The target is Caspase-1-A-like, from Percomorphaceae.

Target sequence: MEAIASVMYPICFYYELNKIRVKFVDSANKELIKELLDGLLEVGVLNDGQKDSILEENPSTKDKARALIDTVRRKGDDASRKMIALLQSRDQTLYDSFGLSSGKPAQPGNATL

Starting minibinder sequence: SLLRILRLFDKFFEEYKDEIKRSPNPNRIIGFIIKKVIKVFGRDEILKHDDKFFNHVDRKLKALQ

Structure prediction before any mutation:
């Protein structure tokens, strides 16, 4: 029954980012933000101008984190999936603290739309 | 506007209410409903009301459980 539900209702990564937003902002540090920005640039979610705007227009680390996650959410569900994958690969401990893996094993390929 | 977004969410929530109750992972169905609402209003419009919209989603799901 779980497998059938997974096929009918793919993960909404926009909703997943909303669920973790408060904890992500509270936990983010300068190193994580740089690593996420670099990763999001590498996979094409952000361009250089967007990275620079996040770093230059947001004075605190928490403001940078807010701008980063909200920019990714505005770009859509595939961008949101990529950010979650980067969180997992760059800071496994923080990623585990979100409790997202409790529902399904890491399934970025199961995300559609 | 927020009220139109919430009414559409509630419409879909009521439509899927029995399936949500039966599901071992109702967040999947909630996510699907959110995608339907985004398709109508667009991500930018939902993001204007982000906190209020998701607080509403949380309250509806908790009241059902």
């Amino acid at each position: 029954m779980e497998a059938i539900a997974s096929v009918m209702y793919p993960i909404c990564f926009y909703y997943e980012l909303n669920k973790i937003r408060v904890k992500f902002v509270d936990s983010a540090n300068k190193e994580l933000i740089k690593e996420l920005l670099d990763g999001l640039l590498e996979v094409g979610v952000l361009n250089d101008g967007q990275k620079d705007s996040i770093l230059e227009e947001n004075p605190s680390t928490k403001d940078k984190a807010r701008a980063l996650i909200d920019t990714v959410r505005r770009k859509g569900d595939d961008a949101s999936r990529k950010m979650i994958a980067l969180l997992q690969s760059r800071d496994q401990t923080l990623y585990d603290s979100f409790g997202l893996s409790s529902g399904k094993p890491a399934q970025p390929g199961n995300a559609t739309l | 506007s927020l009220l139109r977004i919430l009414r559409l969410f509630d419409k879909f929530f009521e439509e899927y209410k029995d399936e949500i109750k039966r599901s071992p992972n109702p967040n999947r169905i909630i996510g699907f409903i959110i995608k339907k609402v985004i398709k109508v209003f667009g991500r930018d419009e939902i993001l204007k009301h982000d906190d209020k919209f998701f607080n509403h989603v949380d309250r509806k799901l908790k009241a059902l459980q």

All structures and binding effects described here are computed predictions, not experimental measurements.

## Step 1: Phe54 to Val

Does mutating the binder's Phe54 to Val compromise binding?

Result: Yes, predicted binding is compromised. On the binder's third helix, Phe54 lies against the target's Tyr14, Tyr15 and Asn18. The smaller valine no longer reaches Tyr15, and several contacts elsewhere rearrange, which suggests that this patch needs a broad side chain to cover it. The starting design remains the template, meaning the best design so far, on which the next mutation is made.

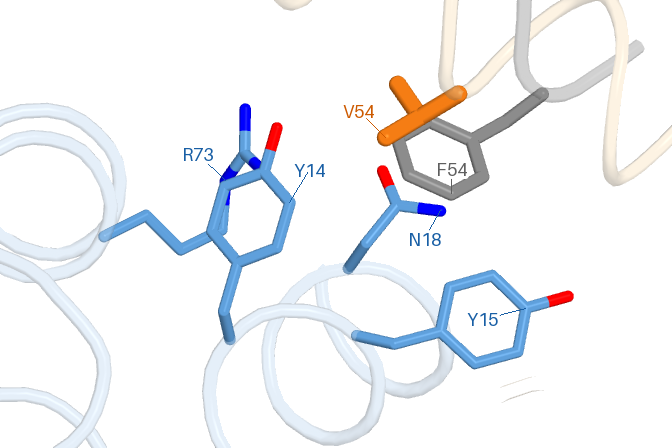
Phe54 to Val, with the old side chain in gray, the new one in orange, and target residues Tyr14, Tyr15, Asn18 and Arg73 in blue. These views use one predicted model apiece and draw its polar contacts as dashes; only those that persist from model to model count as bonds in the text.

## Step 2: Asn27 to Phe

What happens to binding when the binder's Asn27 becomes Phe?

Result: It is predicted to fall sharply. Asn27, on the second helix, rests against the target's Tyr15, whereas the variant cannot be placed reliably on the target at all. A bulky nonpolar ring may not fit where the small polar amide sits. The template keeps Asn27.

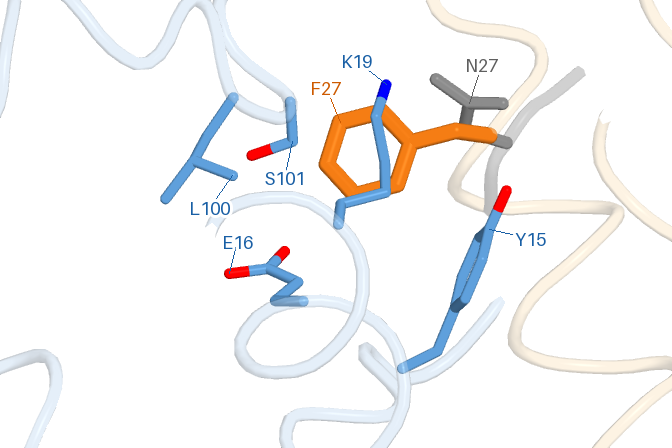
Asn27 to Phe, shown with the target's Tyr15, Glu16 and Lys19.

## Step 3: Arg43 to Tyr

Does the binder mutation Arg43 to Tyr favour binding or disfavour it?

Result: The prediction favours it. Arg43, on the third helix, touches the target's Gly76 and hydrogen-bonds to the backbone of its Arg74. Tyrosine keeps the Gly76 contact, adds packing against the target's Tyr14 and bonds to the target backbone at Asp77 instead. The gain plausibly comes from combining a ring that packs with a hydroxyl that bonds. This variant becomes the template.

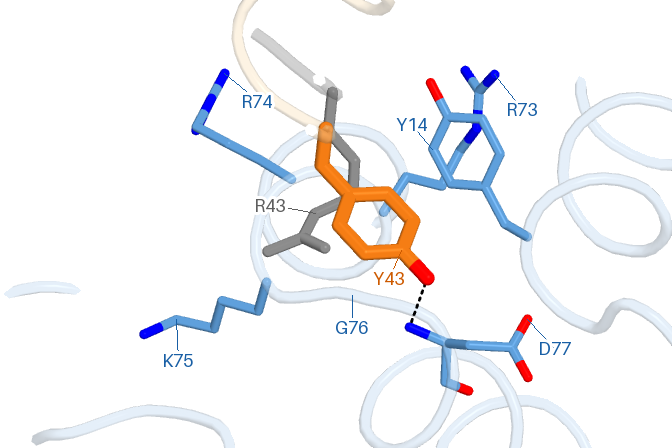
Arg43 to Tyr, shown with the target's Tyr14, Arg74, Gly76 and Asp77.

## Step 4: Ile29 to Phe

Is changing the binder's Ile29 to Phe predicted to strengthen or weaken binding?

Result: It is predicted to weaken it. Either side chain at this second-helix position meets the target's Tyr9. With phenylalanine, however, the binder's Glu19 loses its hydrogen bond and packing with that tyrosine, and the binder's Asn27 parts from the target's Tyr15. The larger ring seems to disturb other contacts without adding any of its own, and Ile29 stays.

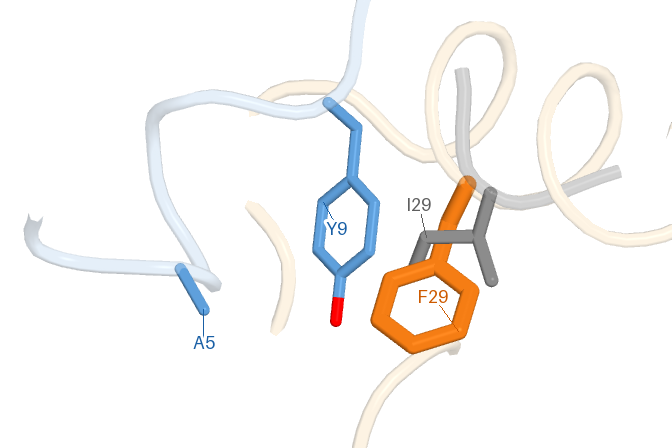
Ile29 to Phe, shown with the target's Ala5 and Tyr9.

## Step 5: Gly31 to Trp

Is binding compromised by changing the binder's Gly31 to Trp?

Result: Yes, severely, according to the prediction. Gly31, on the second helix, only grazes the target's Cys12 and Tyr15, and with tryptophan there is no trustworthy bound arrangement. Sparse contact need not mean spare room: having no side chain may be what lets the helix lie close to the target here. The mutation is dropped.

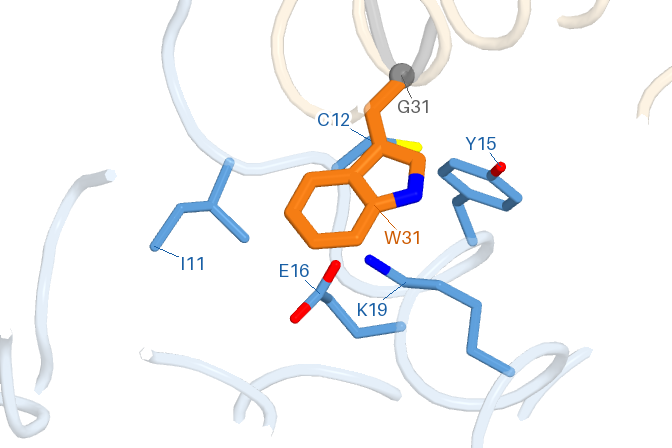
Gly31 to Trp, laid onto the template's pose beside the target's Ile11, Cys12, Tyr15 and Glu16.

## Step 6: Tyr43 to Gln

What happens to binding when the binder's Tyr43 becomes Gln?

Result: It is expected to go down. Like tyrosine, glutamine touches the target's Tyr14 and Gly76, and it also meets Arg74, but its hydrogen bond to the target backbone is at Arg73 instead of Asp77. A flexible amide may be a poorer match for this surface than a flat, rigid ring, even when it finds partners. The template retains Tyr43.

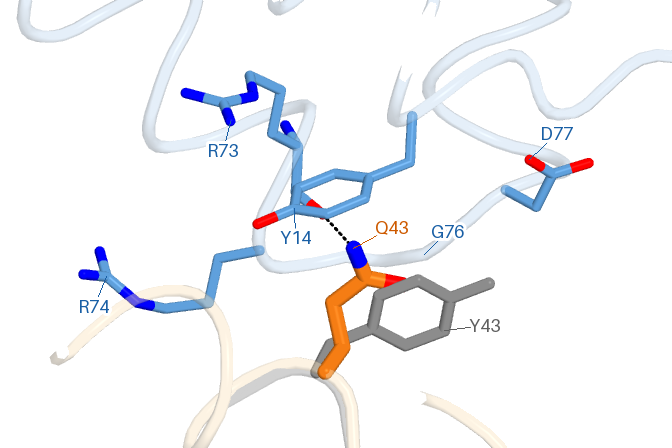
Tyr43 to Gln, shown with the target's Tyr14, Arg73, Arg74, Gly76 and Asp77.

## Step 7: Asp50 to Leu

Does changing the binder's Asp50 to Leu favour binding or disfavour it?

Result: It strongly disfavours predicted binding. Asp50, on the third helix, forms a salt bridge with the target's Arg73 while sitting near the like charge of the target's Asp70. Leucine removes the charge altogether, and no dependable complex emerges. The attraction probably matters more than the repulsion, so the acid earns its place. Asp50 is kept.

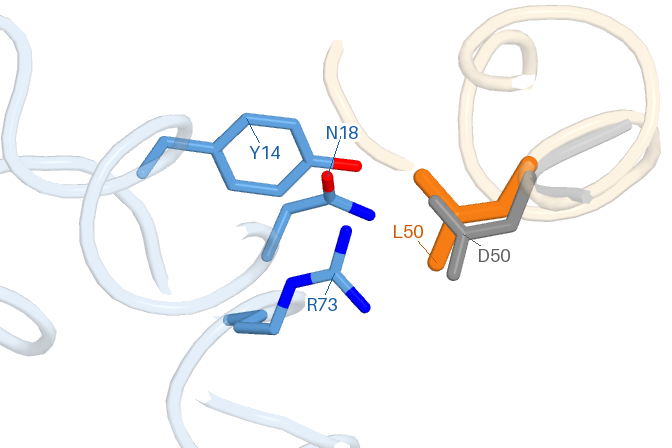
Asp50 to Leu, overlaid on the template's pose with the target's Tyr14, Asn18 and Arg73.

## Step 8: Tyr43 to Leu

Is the binder's Tyr43 to Leu variant predicted to bind more strongly or more weakly?

Result: More weakly, in the prediction. Leucine preserves packing with the target's Tyr14 but gives up the contact with its Gly76 and the hydrogen bond to its Asp77 backbone. Elsewhere, binder Asn27 reaches target Lys19, and binder Asp50 bonds to target Tyr14 and is no longer close to target Asp70. These changes do not make up the difference, suggesting that position 43 needs more than hydrophobic bulk. Tyr43 stays.

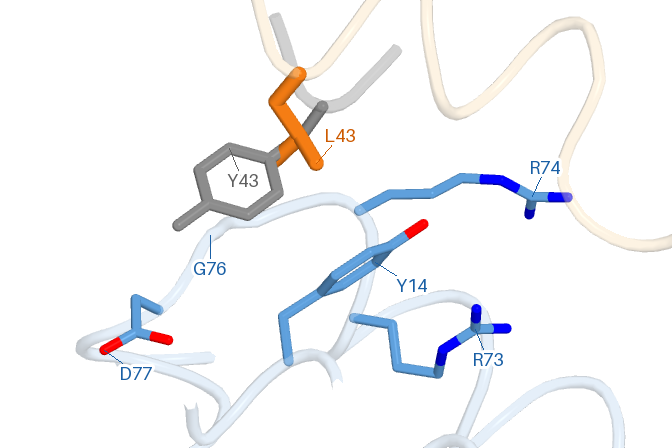
Tyr43 to Leu, shown with the target's Tyr14, Gly76 and Asp77.

## Step 9: Ile29 to Met

Does mutating the binder's Ile29 to Met compromise binding?

Result: No, predicted binding is about the same. Methionine leans on the target's Tyr9 as isoleucine does, and the surrounding contacts hold. Its flexible nonpolar chain may adapt to a space that the rigid phenylalanine ring disturbs. With no clear gain, the template keeps Ile29.

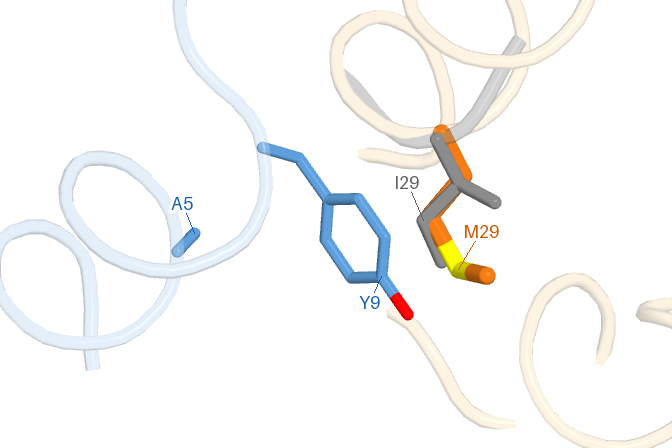
Ile29 to Met, shown with the target's Ala5 and Tyr9.

## Step 10: Gly31 to Val

What happens to binding in the binder's Gly31 to Val variant?

Result: Computed binding drops steeply. Glycine's faint contact with the target's Cys12 and Tyr15 gives way to a binder with no well-defined position on the target. Valine is much smaller than tryptophan, so even modest bulk appears to be too much here, at least when it branches next to the backbone. Gly31 remains.

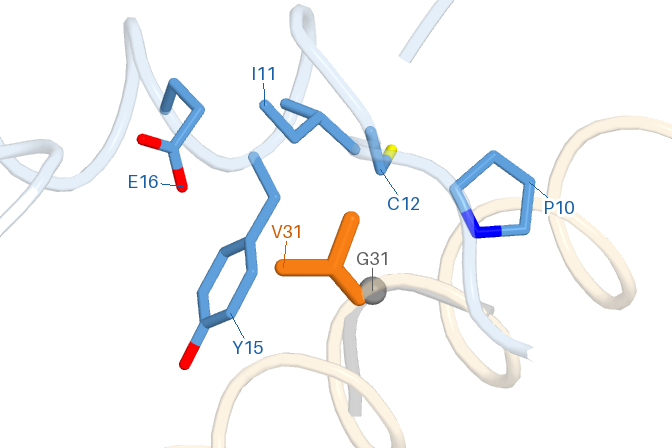
Gly31 to Val, placed on the template's pose near the target's Ile11, Cys12 and Tyr15.

## Step 11: Phe32 to Ile

Does the binder mutation Phe32 to Ile favour binding or disfavour it?

Result: Neither, it seems from the prediction. Phe32, on the second helix, sits against the target's Tyr9, and isoleucine touches both that residue and the adjacent Pro10. Nonpolar contact appears to be sufficient, with no special need for an aromatic ring. The template keeps Phe32.

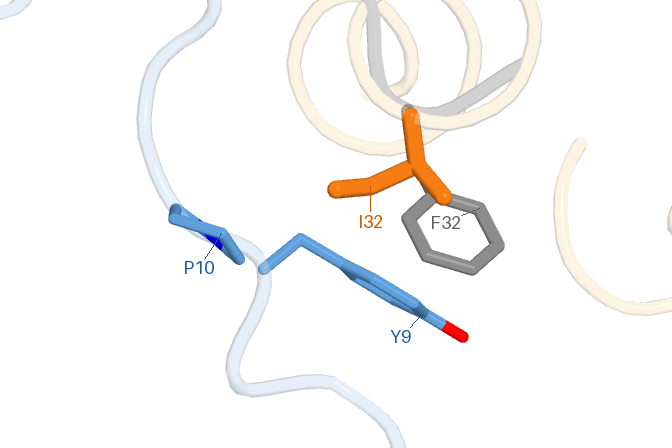
Phe32 to Ile, shown with the target's Tyr9 and Pro10.

## Step 12: Arg28 to Ala

Is changing the binder's Arg28 to Ala predicted to strengthen or weaken binding?

Result: It is predicted to weaken it. From the second helix, Arg28 lies along the target's Tyr9 and Ile11 and hydrogen-bonds to the Tyr9 backbone. Alanine retains only a glancing contact with Tyr9. Arginine's long chain and polar tip may both contribute, though this mutation removes them together. Arg28 is retained.

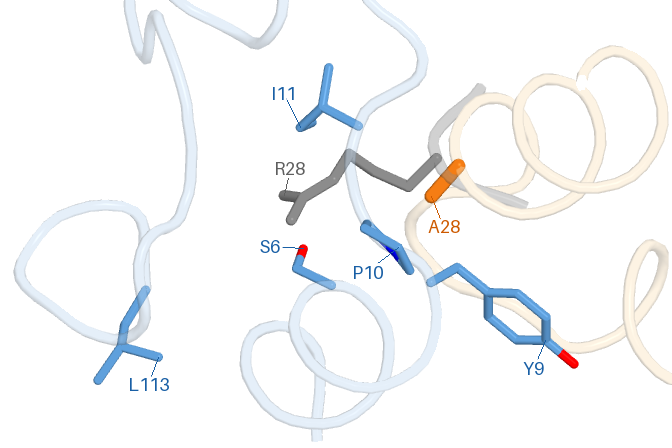
Arg28 to Ala, shown with the target's Ser6, Tyr9, Pro10 and Ile11.

## Step 13: Leu47 to Asn

Does mutating the binder's Leu47 to Asn compromise binding?

Result: It doesn't; it greatly strengthens predicted binding. Leu47, on the third helix, simply rests against the target's Arg74. Asparagine keeps that contact and adds hydrogen bonds to the target's Tyr14 and Arg74 backbone. Its amide can both donate and accept such bonds, so it probably satisfies polar groups that leucine can only cover.

One helical turn away, binder Asp50 gains a salt bridge with target Arg74 and packing with target Arg73, and is no longer near the like charge of target Asp70. Binder Asn27 also picks up a contact with target Lys19. The benefit may therefore come from a wider network as well as from the new bonds. This variant, carrying Tyr43 and Asn47, becomes the template.

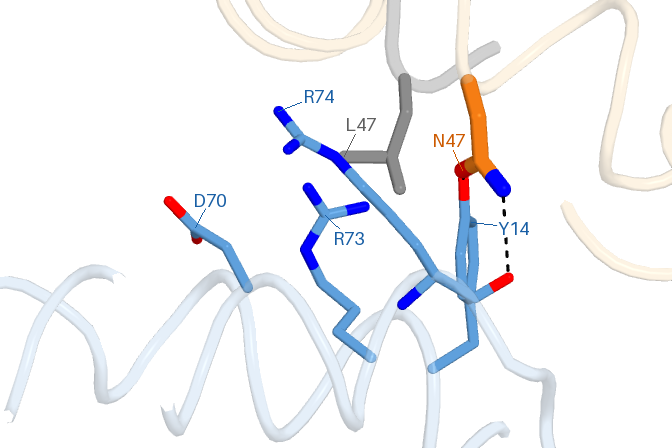
Leu47 to Asn, shown with the target's Tyr14, Asp70, Arg73 and Arg74.

## Step 14: Phe54 to Val on the new template

What happens to binding with Phe54 to Val now that the binder carries Tyr43 and Asn47?

Result: It is predicted to go down a long way. Phenylalanine spans the target's Tyr14, Tyr15 and Asn18, while valine reaches only Asn18. Binder Asp58 gains a hydrogen bond to target Tyr15, but binder Asn27 loses its own, and binder Asp50 stops packing against target Arg73. The improvements along the third helix apparently cannot stand in for the ring, and Phe54 stays.

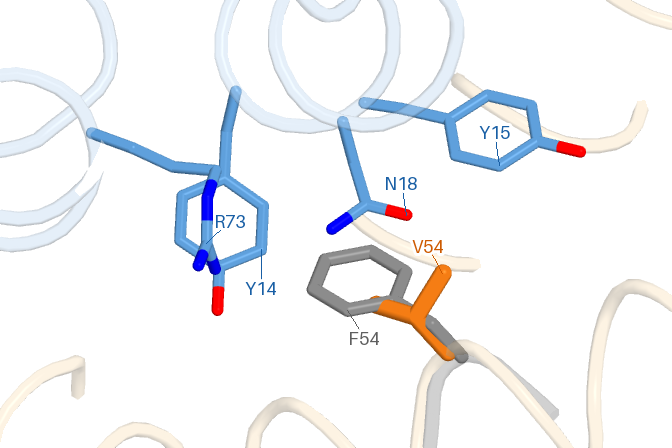
Phe54 to Val in the template carrying Asn47, shown with the target's Tyr14, Tyr15 and Asn18.

## Step 15: Gly31 to Tyr

Does changing the binder's Gly31 to Tyr favour binding or disfavour it?

Result: Modelled binding is heavily disfavoured. Where glycine just brushes the target, tyrosine presses against the target's Ile11, Cys12, Tyr15 and Glu16 and hydrogen-bonds to Glu16. The binder shifts, however. Its Lys35 and Asp58 gain bonds to the target's Pro10 backbone and Tyr15 respectively, while its Glu19 loses the bond to target Tyr9 and its Asn27 loses hold of target Tyr15.

Taken with tryptophan and valine, this suggests that bulk at position 31 pushes the binder out of its preferred seat, at a cost that new contacts do not repay. The template keeps Gly31.

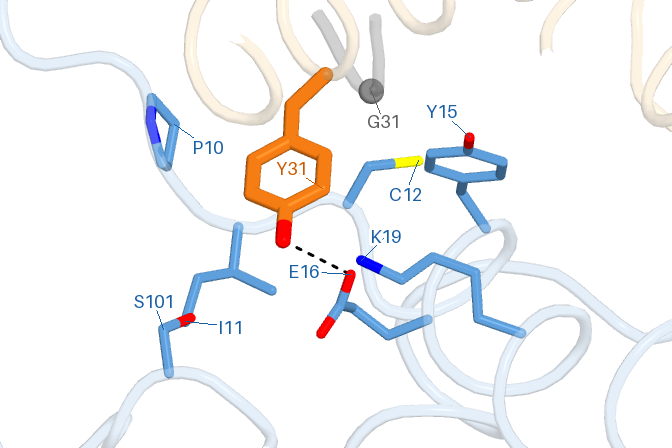
Gly31 to Tyr, shown with the target's Ile11, Cys12, Tyr15 and Glu16.

## Step 16: Asn25 to Lys

Is the binder mutation Asn25 to Lys predicted to strengthen or weaken binding?

Result: Neither; predicted binding stays about the same. Asn25 lies in a loop and only skims the target's Ser102, and lysine finds no lasting partner. The hydrogen bond from binder Asn27 to target Tyr15 disappears at no evident cost. Position 25 seems peripheral, and the template is unchanged.

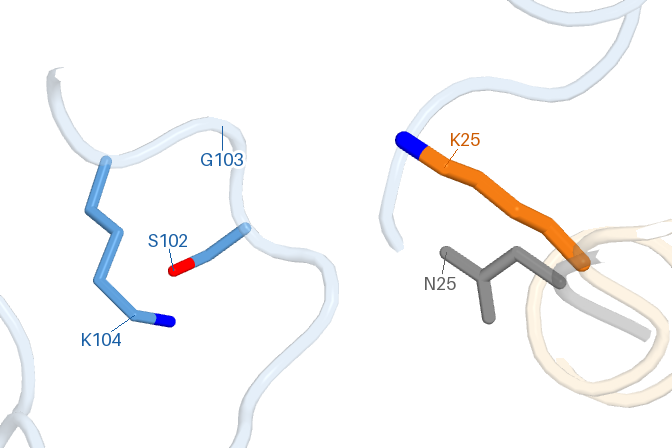
Asn25 to Lys, shown with the target's Ser102, Gly103 and Lys104.

## Step 17: Ile29 to Val

Is binding compromised by changing the binder's Ile29 to Val?

Result: No, binding is expected to remain essentially intact. The shorter valine still reaches the target's Tyr9, and the loss of a salt bridge between binder Lys35 and target Asp77 makes little apparent difference. Isoleucine, methionine and valine all serve about equally here, unlike phenylalanine. Ile29 stays in the template.

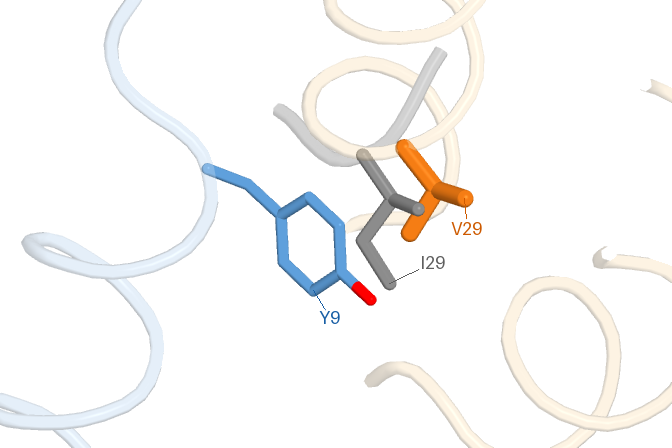
Ile29 to Val, shown with the target's Tyr9.

## Step 18: Phe54 to Tyr

What happens to binding when the binder's Phe54 becomes Tyr?

Result: Predicted binding falls sharply. Tyrosine meets the same target residues as phenylalanine, namely Tyr14, Tyr15 and Asn18. Elsewhere, binder Lys35 loses its salt bridge with target Asp77, and binder Asp50 its packing with target Arg73. These contacts do not readily explain so large a drop; the added hydroxyl may simply be hard to accommodate. Phe54 is kept.

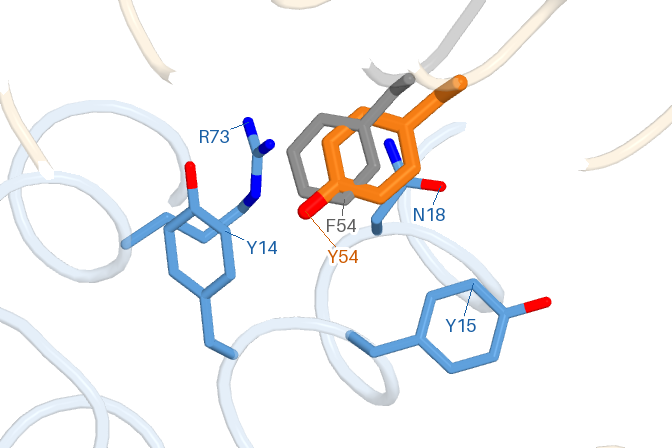
Phe54 to Tyr, shown with the target's Tyr14, Tyr15, Asn18 and Arg73.

## Step 19: Phe54 to Ile

Does the binder mutation Phe54 to Ile favour binding or disfavour it?

Result: It disfavours predicted binding by a wide margin. Isoleucine holds on to the target's Asn18 but not its Tyr14 or Tyr15. Binder Asn27 also loses its bond to target Tyr15, and binder Asp50 its packing with target Arg73. As with valine, a branched nonpolar chain seems unable to match the reach and flat face of the phenyl ring. The mutation is not carried forward.

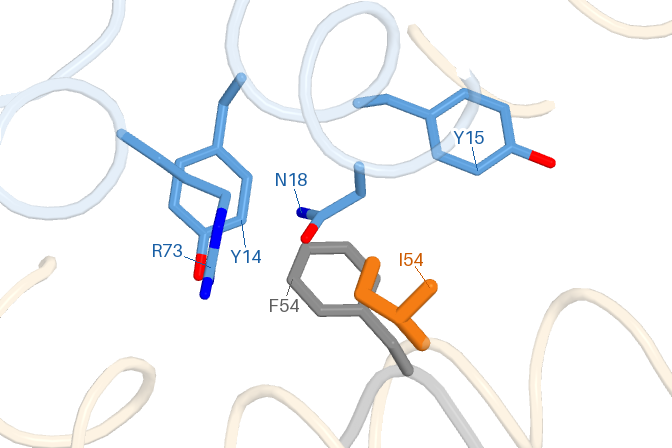
Phe54 to Ile, shown with the target's Tyr14, Tyr15, Asn18 and Arg73.

## Which design comes out best?

The best is the template from step 13, which combines Arg43 to Tyr with Leu47 to Asn. It is predicted to bind far better than the starting design, and its interface is modelled with confidence.

Final sequence: SLLRILRLFDKFFEEYKDEIKRSPNPNRIIGFIIKKVIKVFGYDEINKHDDKFFNHVDRKLKALQ

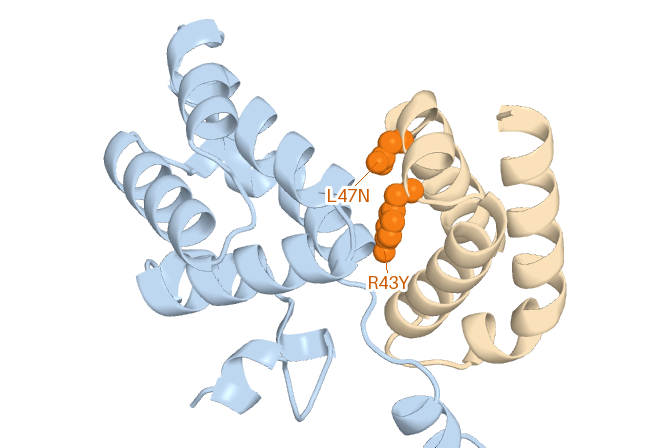
The whole final complex, with the target in pale blue, the binder in pale orange, and the changed side chains, Tyr43 and Asn47, as orange spheres.

## What does this target want from a binder?

The predictions favour a binder that covers the target's Tyr9, Tyr14 and Tyr15 and offers polar partners to its stretch from Arg73 to Asp77. On the binder's third helix, that means a tyrosine at 43 to pack and bond to the backbone, a small amide at 47 to link target Tyr14 and Arg74, an acid at 50 facing the target's arginines, and a plain phenyl ring at 54.

On the binder's second helix, they favour keeping the small polar Asn27, the long, hydrogen-bonding Arg28 and glycine at 31. There is more freedom beside the target's Tyr9, where binder position 29 accepts Ile, Met or Val and position 32 accepts Phe or Ile. Loop position 25 takes Asn or Lys. The binder's Glu19, Ile30, Ile34, Lys35 and Ile38 also line the modelled interface, though their preferences are untested.

In the binder, the predictions argue against adding bulk at 31, placing phenylalanine at 27 or 29, trimming Arg28 to alanine, making Asp50 nonpolar, returning to leucine at 47, using Arg, Gln or Leu at 43, or exchanging Phe54 for Val, Ile or even Tyr.